# Shaping a minibinder against a Francisella iron-trafficking protein

Let's begin with a phenylalanine. It sits between prolines on a loop of our target, the probable Fe(2+)-trafficking protein of Francisella tularensis subsp. tularensis, and offers its ring to a 92-residue, three-helix minibinder.

Here is the target: MTKVFCKKYHQELDAIPFQPLPGELGKKIHNEISNKAWQAWLAHQTILINEYRLNLIEPKAKEFLKEEMHKFLFEGKEEKPEQFSEI

And here is the starting binder: SVEERKIGKIIEEIIEEVKKEAPPEISDENVTFVVYIVASQNAKDLQELVKKYPPDDPKFIKEKEKLKKKLIKEALKILREGAKKKKAKEAQ

Co-folded model of the target and the binder:
């Protein structure tokens, strides 16, 4: 039941239950991003993979997902209100 | 935490097994990337496994192997389909 101060949602929330990626990027996300934000990213990632028909073994697909992940988790610019949860 | 360490160990085991069966043109980096995606998509199952059973329980061993086989199959499917698509594209 570890808590982190989530940089995406700006509040203390439950941590991701295990390091979500290898290496220093994975450690950064584990320390700075809540499980709630990570699950939201995983849902968005699935949409991107399907919409762009990404082949996960290709370097360009991995680079694209890495850039989109950074934007989604840390830049906040790509956030959109939920259509059914604006209250 | 103990649970995080157990999950990390399971992920490492999956990576090693996937490396053995993945197409030879797939890099170790690609295997790791895909296994982490699959593990994240199944995080609740991994957490439930390590919370429910002590590590020396025979049920833990059986349930761990079942979950590992599922995740290995999912990872191999992604890697194999990706390799096929890449080869088909190169042949054009």

Every structure and binding outcome here is a computational prediction, and none comes from an assay.

At the start, binder helices 1 and 2 surround that ring, target Phe18, while helices 2 and 3 meet a second patch, from target Asn55 to Lys62. We build each design on the best so far, the incumbent, and compare the two. Residues belong to the binder unless I assign them to the target.

## 1. p.Ile26Leu/p.Gln47Leu

Under p.Ile26Leu/p.Gln47Leu, the predicted interface becomes neither stronger nor weaker. Loop residue 26 still rests against target Ile57, and residue 47, in helix 2, against target Pro17. Leucine seems to do much the same job as the residues it replaces, and the start remains the incumbent.

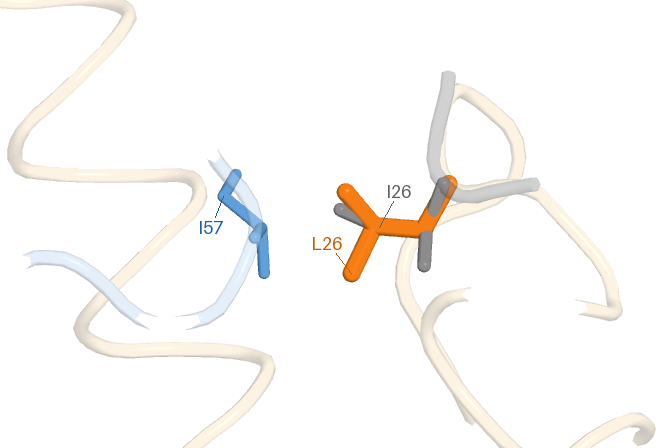
Here is p.Ile26Leu beside target Ile57, with the old side chain gray, the new one orange and target residues blue. Each close-up shows one of several predicted models, with close polar atoms joined by dashes; only those that persist from model to model count as bonds in the text.

## 2. p.Gln47Phe/p.Lys86Met

Per the model, p.Gln47Phe/p.Lys86Met probably lowers affinity. Phe47 adds target Met1 to its contact with target Pro17, and Met86, in helix 3, reaches target Glu58 as well as Ile57. Elsewhere, however, Phe33 leaves target Leu56, so the added packing may come at the expense of the existing fit.

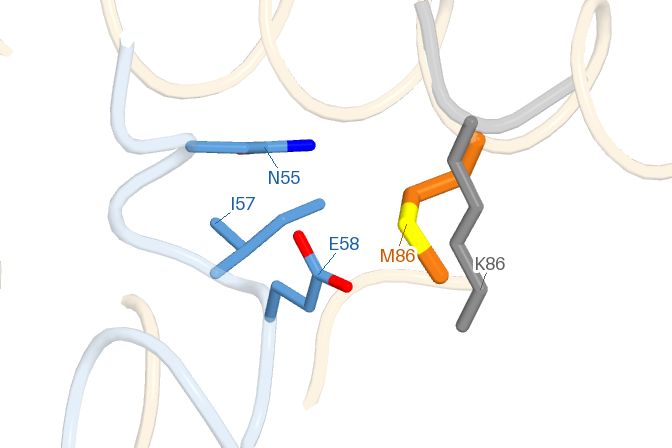
We see p.Lys86Met with target Asn55, Ile57 and Glu58.

## 3. p.Gly82Val/p.Ala83Gln

In mutant p.Gly82Val/p.Ala83Gln, predicted binding is diminished. In helix 3, Val82 keeps glycine's backbone hydrogen bond to target Asn55 and adds packing against target Ile57, which residue 83 still only grazes. But Asn30 loses its hydrogen bond to that loop, and Ile78 leaves target Leu56. Perhaps a side chain at 82 crowds the loop.

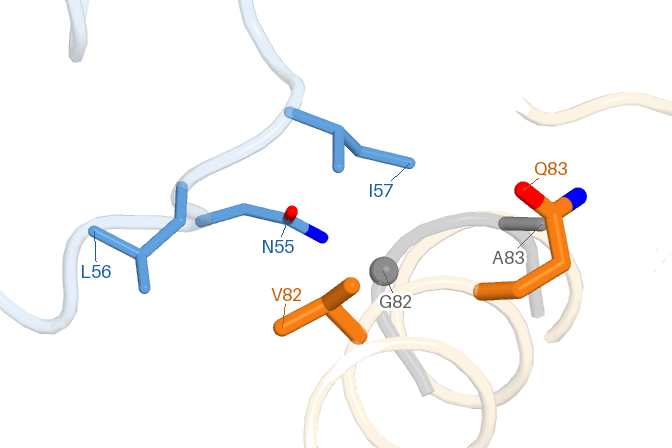
This is p.Gly82Val/p.Ala83Gln beside target Asn55, Leu56 and Ile57.

## 4. p.Phe33Glu/p.Lys86Ile

Our calculations indicate that p.Phe33Glu/p.Lys86Ile favors complex formation. In helix 2, Phe33 lies against target Leu56 and Lys62; glutamate instead forms a salt bridge with that lysine, taking over from Glu29. Ile86 keeps the contact with target Ile57, and Lys89 gains a salt bridge to target Glu58. Charge pairing and nonpolar packing may both contribute. This design becomes the incumbent.

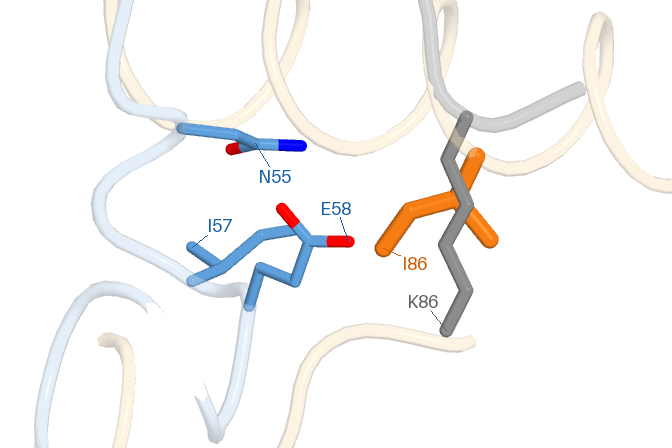
Here p.Lys86Ile appears with target Asn55, Ile57 and Glu58.

## 5. p.Tyr36Val/p.Gln47Tyr/p.Lys89Tyr

The model's output for p.Tyr36Val/p.Gln47Tyr/p.Lys89Tyr is greatly impaired binding. Tyr36, in helix 2, spans target Pro20, Leu21 and Pro22, whereas valine reaches only the first. Tyr47 trades target Pro17 for Met1, and Tyr89 gives up the salt bridge to target Glu58. Any of these losses could matter.

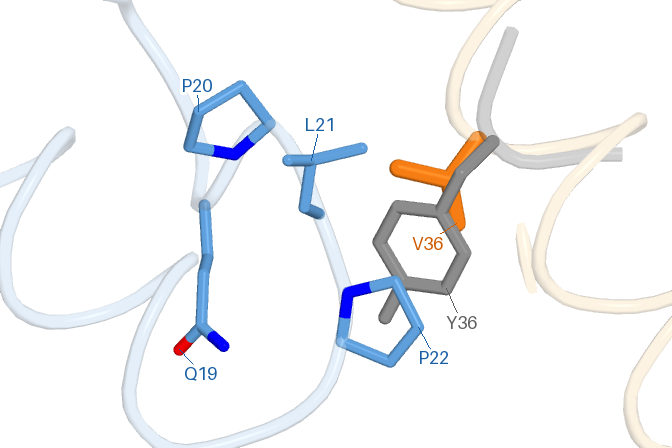
We see p.Tyr36Val along target Gln19 to Pro22.

## 6. p.Ala39Arg/p.Ala43Met/p.Gln47Tyr

So here's the deal with p.Ala39Arg/p.Ala43Met/p.Gln47Tyr: it is predicted to bind far worse. All three enlarged helix 2 residues touch target Phe18, and Arg39 hydrogen bonds to the backbone of target Gln19 and Pro20. Yet Ile11, Thr32 and Tyr36 each lose a contact with that loop, which suggests that the alanines leave room it needs.

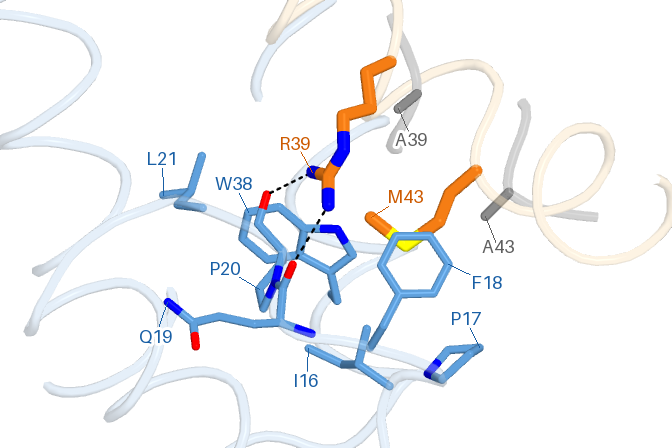
This is p.Ala39Arg/p.Ala43Met with target Ile16 to Leu21 and Trp38.

## 7. p.Glu4Ala/p.Ala43Ser/p.Ala83Leu

Under p.Glu4Ala/p.Ala43Ser/p.Ala83Leu, the modelled interface becomes stronger. In helix 1, Glu4 only brushes target Phe18, while alanine settles against it, plausibly a better partner for a nonpolar ring. Ser43 keeps its contact with that ring, and residue 83 stays at the fringe of target Ile57. We cannot divide the credit, and all three enter the incumbent.

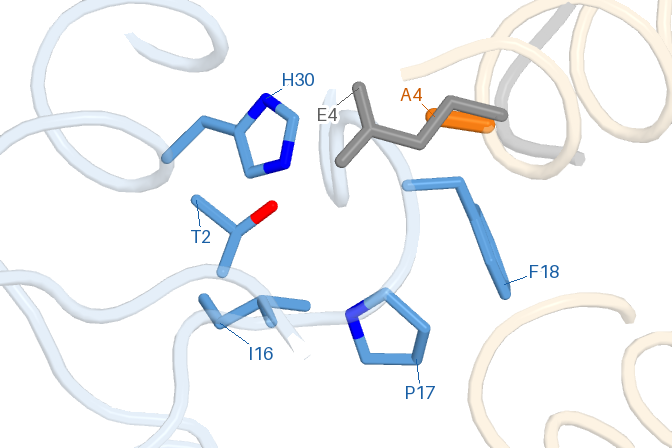
Here is p.Glu4Ala near target Pro17, Phe18 and His30.

## 8. p.Ser1Asn/p.Ala4Tyr

According to the model, p.Ser1Asn/p.Ala4Tyr probably reduces affinity. The terminal residue hardly meets target Thr2 in either form. Tyr4 keeps target Phe18, adds target Gln19 and His30, and hydrogen bonds to the glutamine. These contacts don't explain the decline.

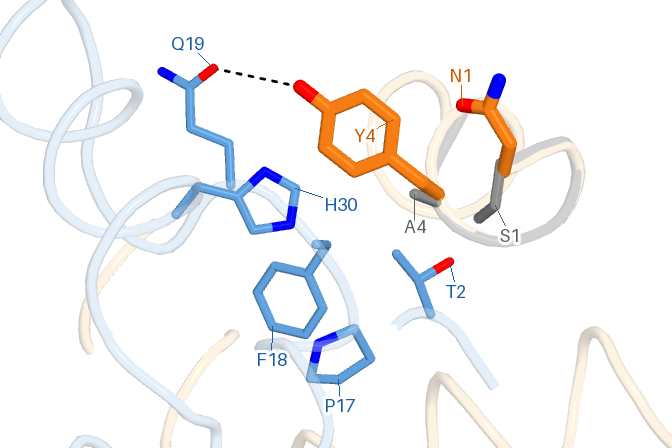
We see p.Ser1Asn/p.Ala4Tyr with target Thr2, Phe18, Gln19 and His30.

## 9. p.Asn30Trp/p.Lys85Ala/p.Ile86Asn

In mutant p.Asn30Trp/p.Lys85Ala/p.Ile86Asn, computed binding is sharply diminished. Trp30, in helix 2, spreads over the patch around target Ile57 but forfeits a hydrogen bond to target Lys62. Residue 85 stays marginal. Asn86 exchanges packing against target Ile57 for hydrogen bonds, which may not repay the cost of shedding water.

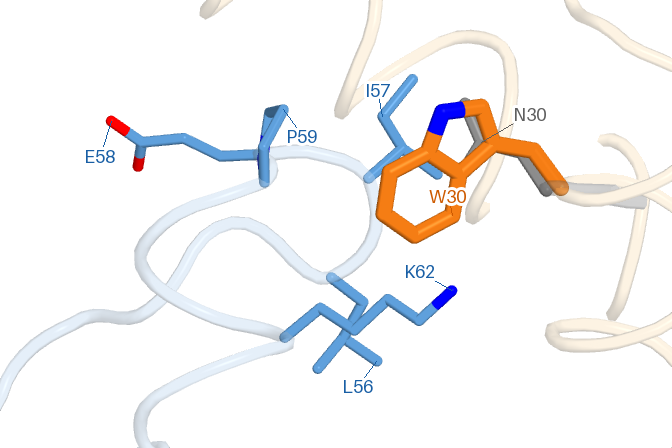
This is p.Asn30Trp beside target Ile57, Glu58, Pro59 and Lys62.

## 10. p.Asn30Gln/p.Val34Leu/p.Gly82Thr

Our calculations indicate that p.Asn30Gln/p.Val34Leu/p.Gly82Thr strongly disfavors complex formation. Gln30 hydrogen bonds to the backbone of target Ile57 instead of to target Lys62, and Leu34 finds no lasting partner. Thr82 touches target Asn55 but loses the backbone hydrogen bond, while Ile78 leaves target Leu56. Crowding at 82 is again a possible cause.

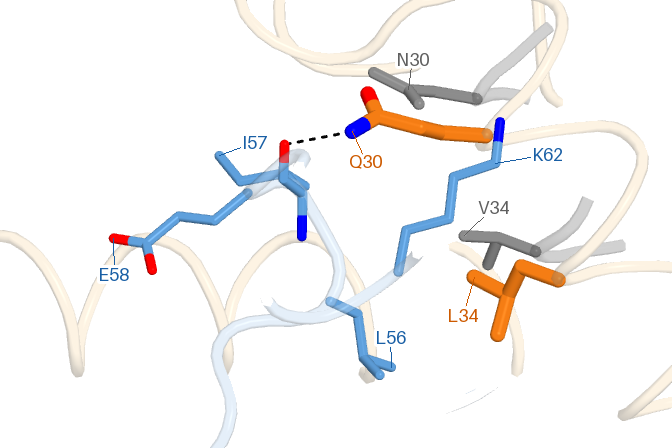
Here p.Asn30Gln/p.Val34Leu appears with target Leu56, Ile57 and Lys62.

## 11. p.Ile10Val/p.Ile26Val/p.Ile86Ala

For p.Ile10Val/p.Ile26Val/p.Ile86Ala, the model returns impaired binding. Residues 10 and 26 have little or no target contact before or after. Ala86 no longer covers target Ile57, and Leu83, which now meets it, may be an incomplete replacement. Trimming the other isoleucines could also loosen the binder itself.

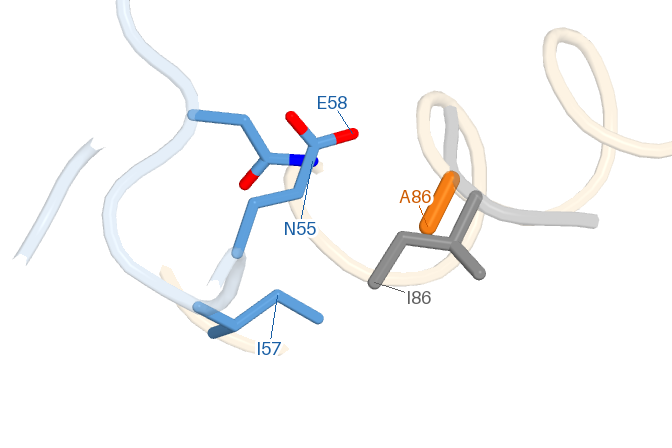
We see p.Ile86Ala with target Asn55, Ile57 and Glu58.

## 12. p.Asn30Ile/p.Gln47Ile/p.Gly82Gln

Here's the story with p.Asn30Ile/p.Gln47Ile/p.Gly82Gln: it is expected to bind far worse. Ile47 keeps target Pro17, but Ile30 cannot hydrogen bond to target Lys62. Gln82 adds hydrogen bonds to target Asn55 and Leu56, while Ser40 loses target Trp38 and Leu42, and Leu46 loses target Phe18. Local gains seem to come with poorer seating of helix 2.

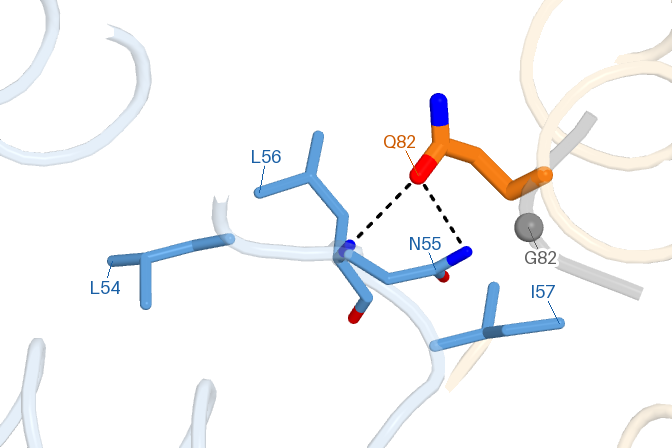
This is p.Gly82Gln along target Leu54 to Ile57.

## 13. p.Asn30Lys/p.Ala39Lys/p.Lys89Val

Under p.Asn30Lys/p.Ala39Lys/p.Lys89Val, the predicted interface becomes much weaker. Lys30 loses the hydrogen bond to target Lys62, Lys39 scarcely reaches target Phe18, and Val89 cannot pair with target Glu58. The whole binder shifts, perhaps because the new positive charges sit poorly beside a lysine and in a snug nonpolar site.

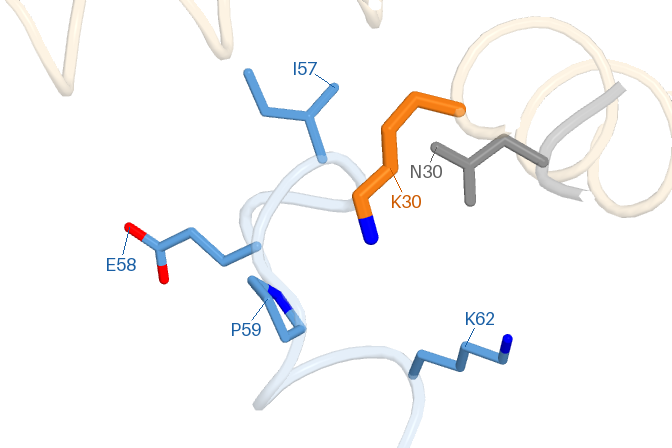
Here is p.Asn30Lys near target Ile57, Glu58, Pro59 and Lys62.

## 14. p.Asn30Tyr/p.Glu33Asp

Per the model, p.Asn30Tyr/p.Glu33Asp probably leaves affinity about the same. Asp33 preserves the salt bridge to target Lys62. Tyr30 trades its hydrogen bond for the same broad packing that Trp30 makes, so an aromatic ring here is unlikely to explain design 9 by itself. The incumbent stays.

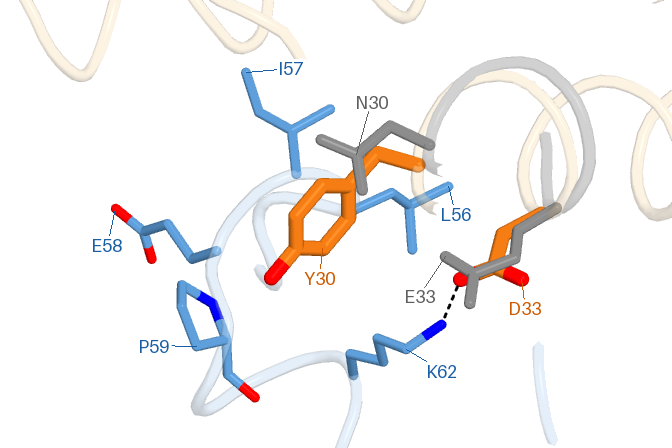
We see p.Asn30Tyr/p.Glu33Asp with target Leu56 to Pro59 and Lys62.

## 15. p.Thr32Tyr/p.Ser43Phe

In mutant p.Thr32Tyr/p.Ser43Phe, modelled binding is greatly diminished. Residue 32, in helix 2, still meets target Pro22, but the binder repositions. Residues 4, 7 and 43 all leave target Phe18, and Glu33 loses its salt bridge. As in design 6, bulk at 43 is a reasonable suspect.

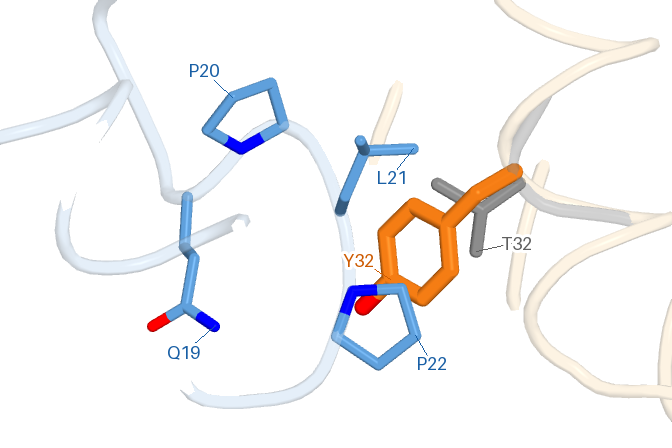
Here p.Thr32Tyr appears beside target Gln19 to Pro22, with the old binder laid onto the new pose.

## 16. p.Gln41Tyr/p.Glu90Ala

Our calculations indicate that p.Gln41Tyr/p.Glu90Ala favors the complex. Gln41, in helix 2, has no stable partner on the target. Tyrosine reaches a target helix, lying against its Leu42 and hydrogen bonding to that residue's backbone and to target Gln45 and Thr46. Residue 90, in helix 3, stays off the interface. The new contacts are tyrosine's, though removing a charge may also matter. Both substitutions join the incumbent.

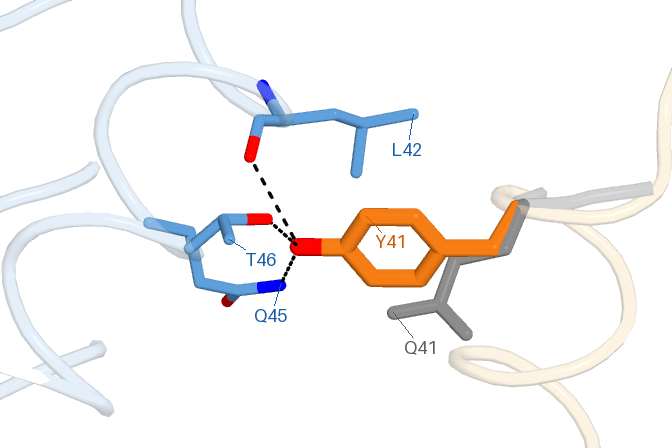
This is p.Gln41Tyr with target Leu42, Gln45 and Thr46.

## 17. p.Ile7Val/p.Ile11Trp/p.Leu83Tyr

The model's output for p.Ile7Val/p.Ile11Trp/p.Leu83Tyr is impaired binding. Helix 1 residues 7 and 11 still touch target Phe18, and residue 83 stays peripheral. However, Ala39 and Ser43 lose the ring, suggesting that reshaping one wall of its pocket draws it away from the other.

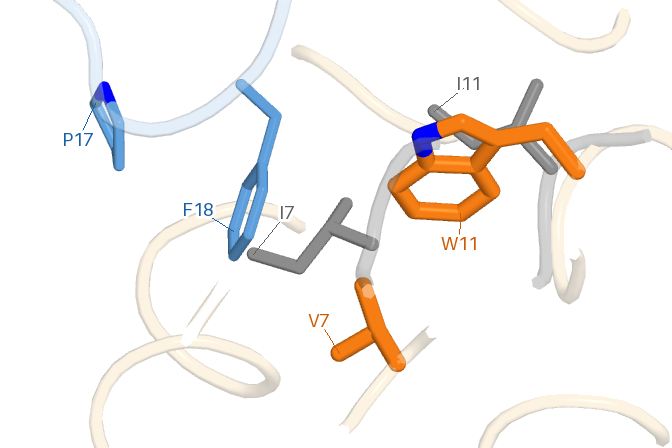
Here is p.Ile7Val/p.Ile11Trp beside target Pro17 and Phe18.

## 18. p.Val18Ala/p.Lys85Arg

So here's the deal with p.Val18Ala/p.Lys85Arg: predicted binding is about the same. Binder residue 18, in helix 1, remains off the interface. Where Lys85 only skims target Asn55, arginine rests on it and hydrogen bonds to the backbone of target Arg53. The extra contacts bring no evident benefit, and we keep the incumbent.

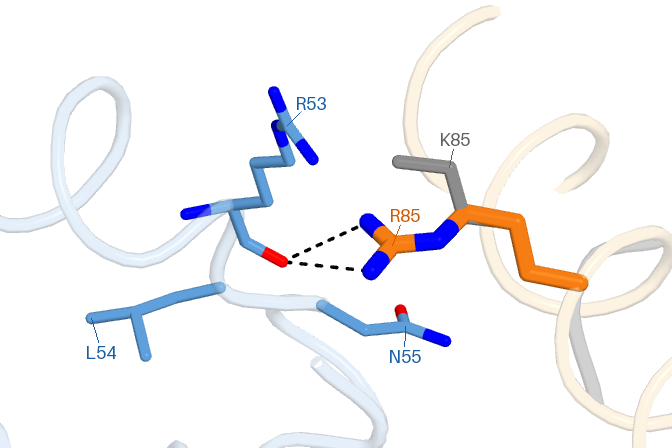
We see p.Lys85Arg with target Arg53, Leu54 and Asn55.

## 19. p.Tyr36Met/p.Ile37Val

Under p.Tyr36Met/p.Ile37Val, the computed interface is neither stronger nor weaker. Met36 gives up target Pro20 but holds target Leu21 and Pro22, while residue 37 remains at the edge of target Gln45 and Leu56. A long nonpolar side chain apparently can stand in for the ring. Neither substitution is carried forward.

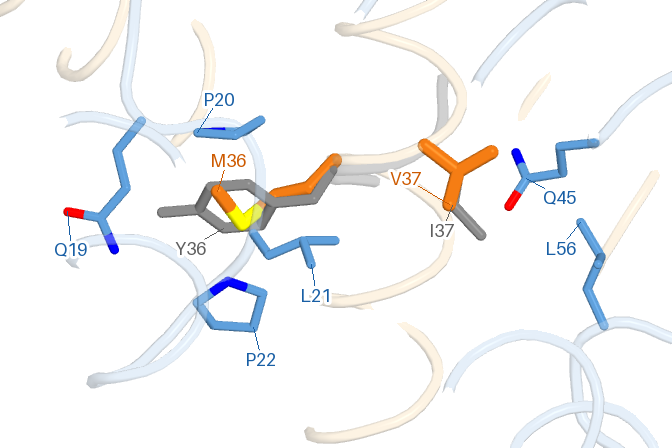
This is p.Tyr36Met/p.Ile37Val with target Gln19 to Pro22, Gln45 and Leu56.

## What this target wants

The best of the series is design 16, predicted to bind far better than the start. It carries p.Glu4Ala/p.Phe33Glu/p.Gln41Tyr/p.Ala43Ser/p.Ala83Leu/p.Lys86Ile/p.Glu90Ala.

Here is its sequence: SVEARKIGKIIEEIIEEVKKEAPPEISDENVTEVVYIVASYNSKDLQELVKKYPPDDPKFIKEKEKLKKKLIKEALKILREGLKKIKAKAAQ

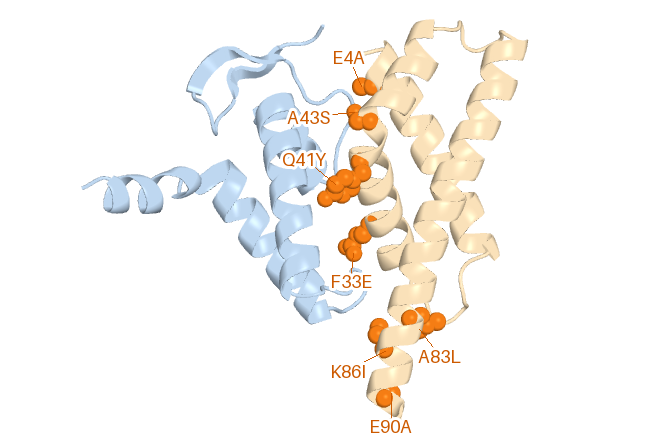
The whole final complex shows the target in pale blue and the binder in pale orange, with side chains that differ from the start as orange spheres.

Around target Phe18, the predictions favor a largely nonpolar pocket of Ile7, Ile11 and Leu46, completed by small residues at 4, 39 and 43. Next door, they favor a long side chain at 36, tyrosine or methionine, across target Leu21 and Pro22. Against the target helix, Ser40 and Tyr41 combine packing with hydrogen bonds.

At the second patch, they favor an acid at 33 for target Lys62, lysine at 89 for target Glu58, isoleucines at 78 and 86 for target Leu56 and Ile57, and glycine at 82 beside target Asn55.

They disfavor designs with a side chain at 82, long basic residues at 39, bulk at 43, or a small or polar replacement for Ile86. These substitutions all come in combinations, so each preference is an inference. Still, the pattern is worth taking home: a larger residue often wins contacts nearby while the design loses them elsewhere, and the predictions tend to favor keeping both patches seated.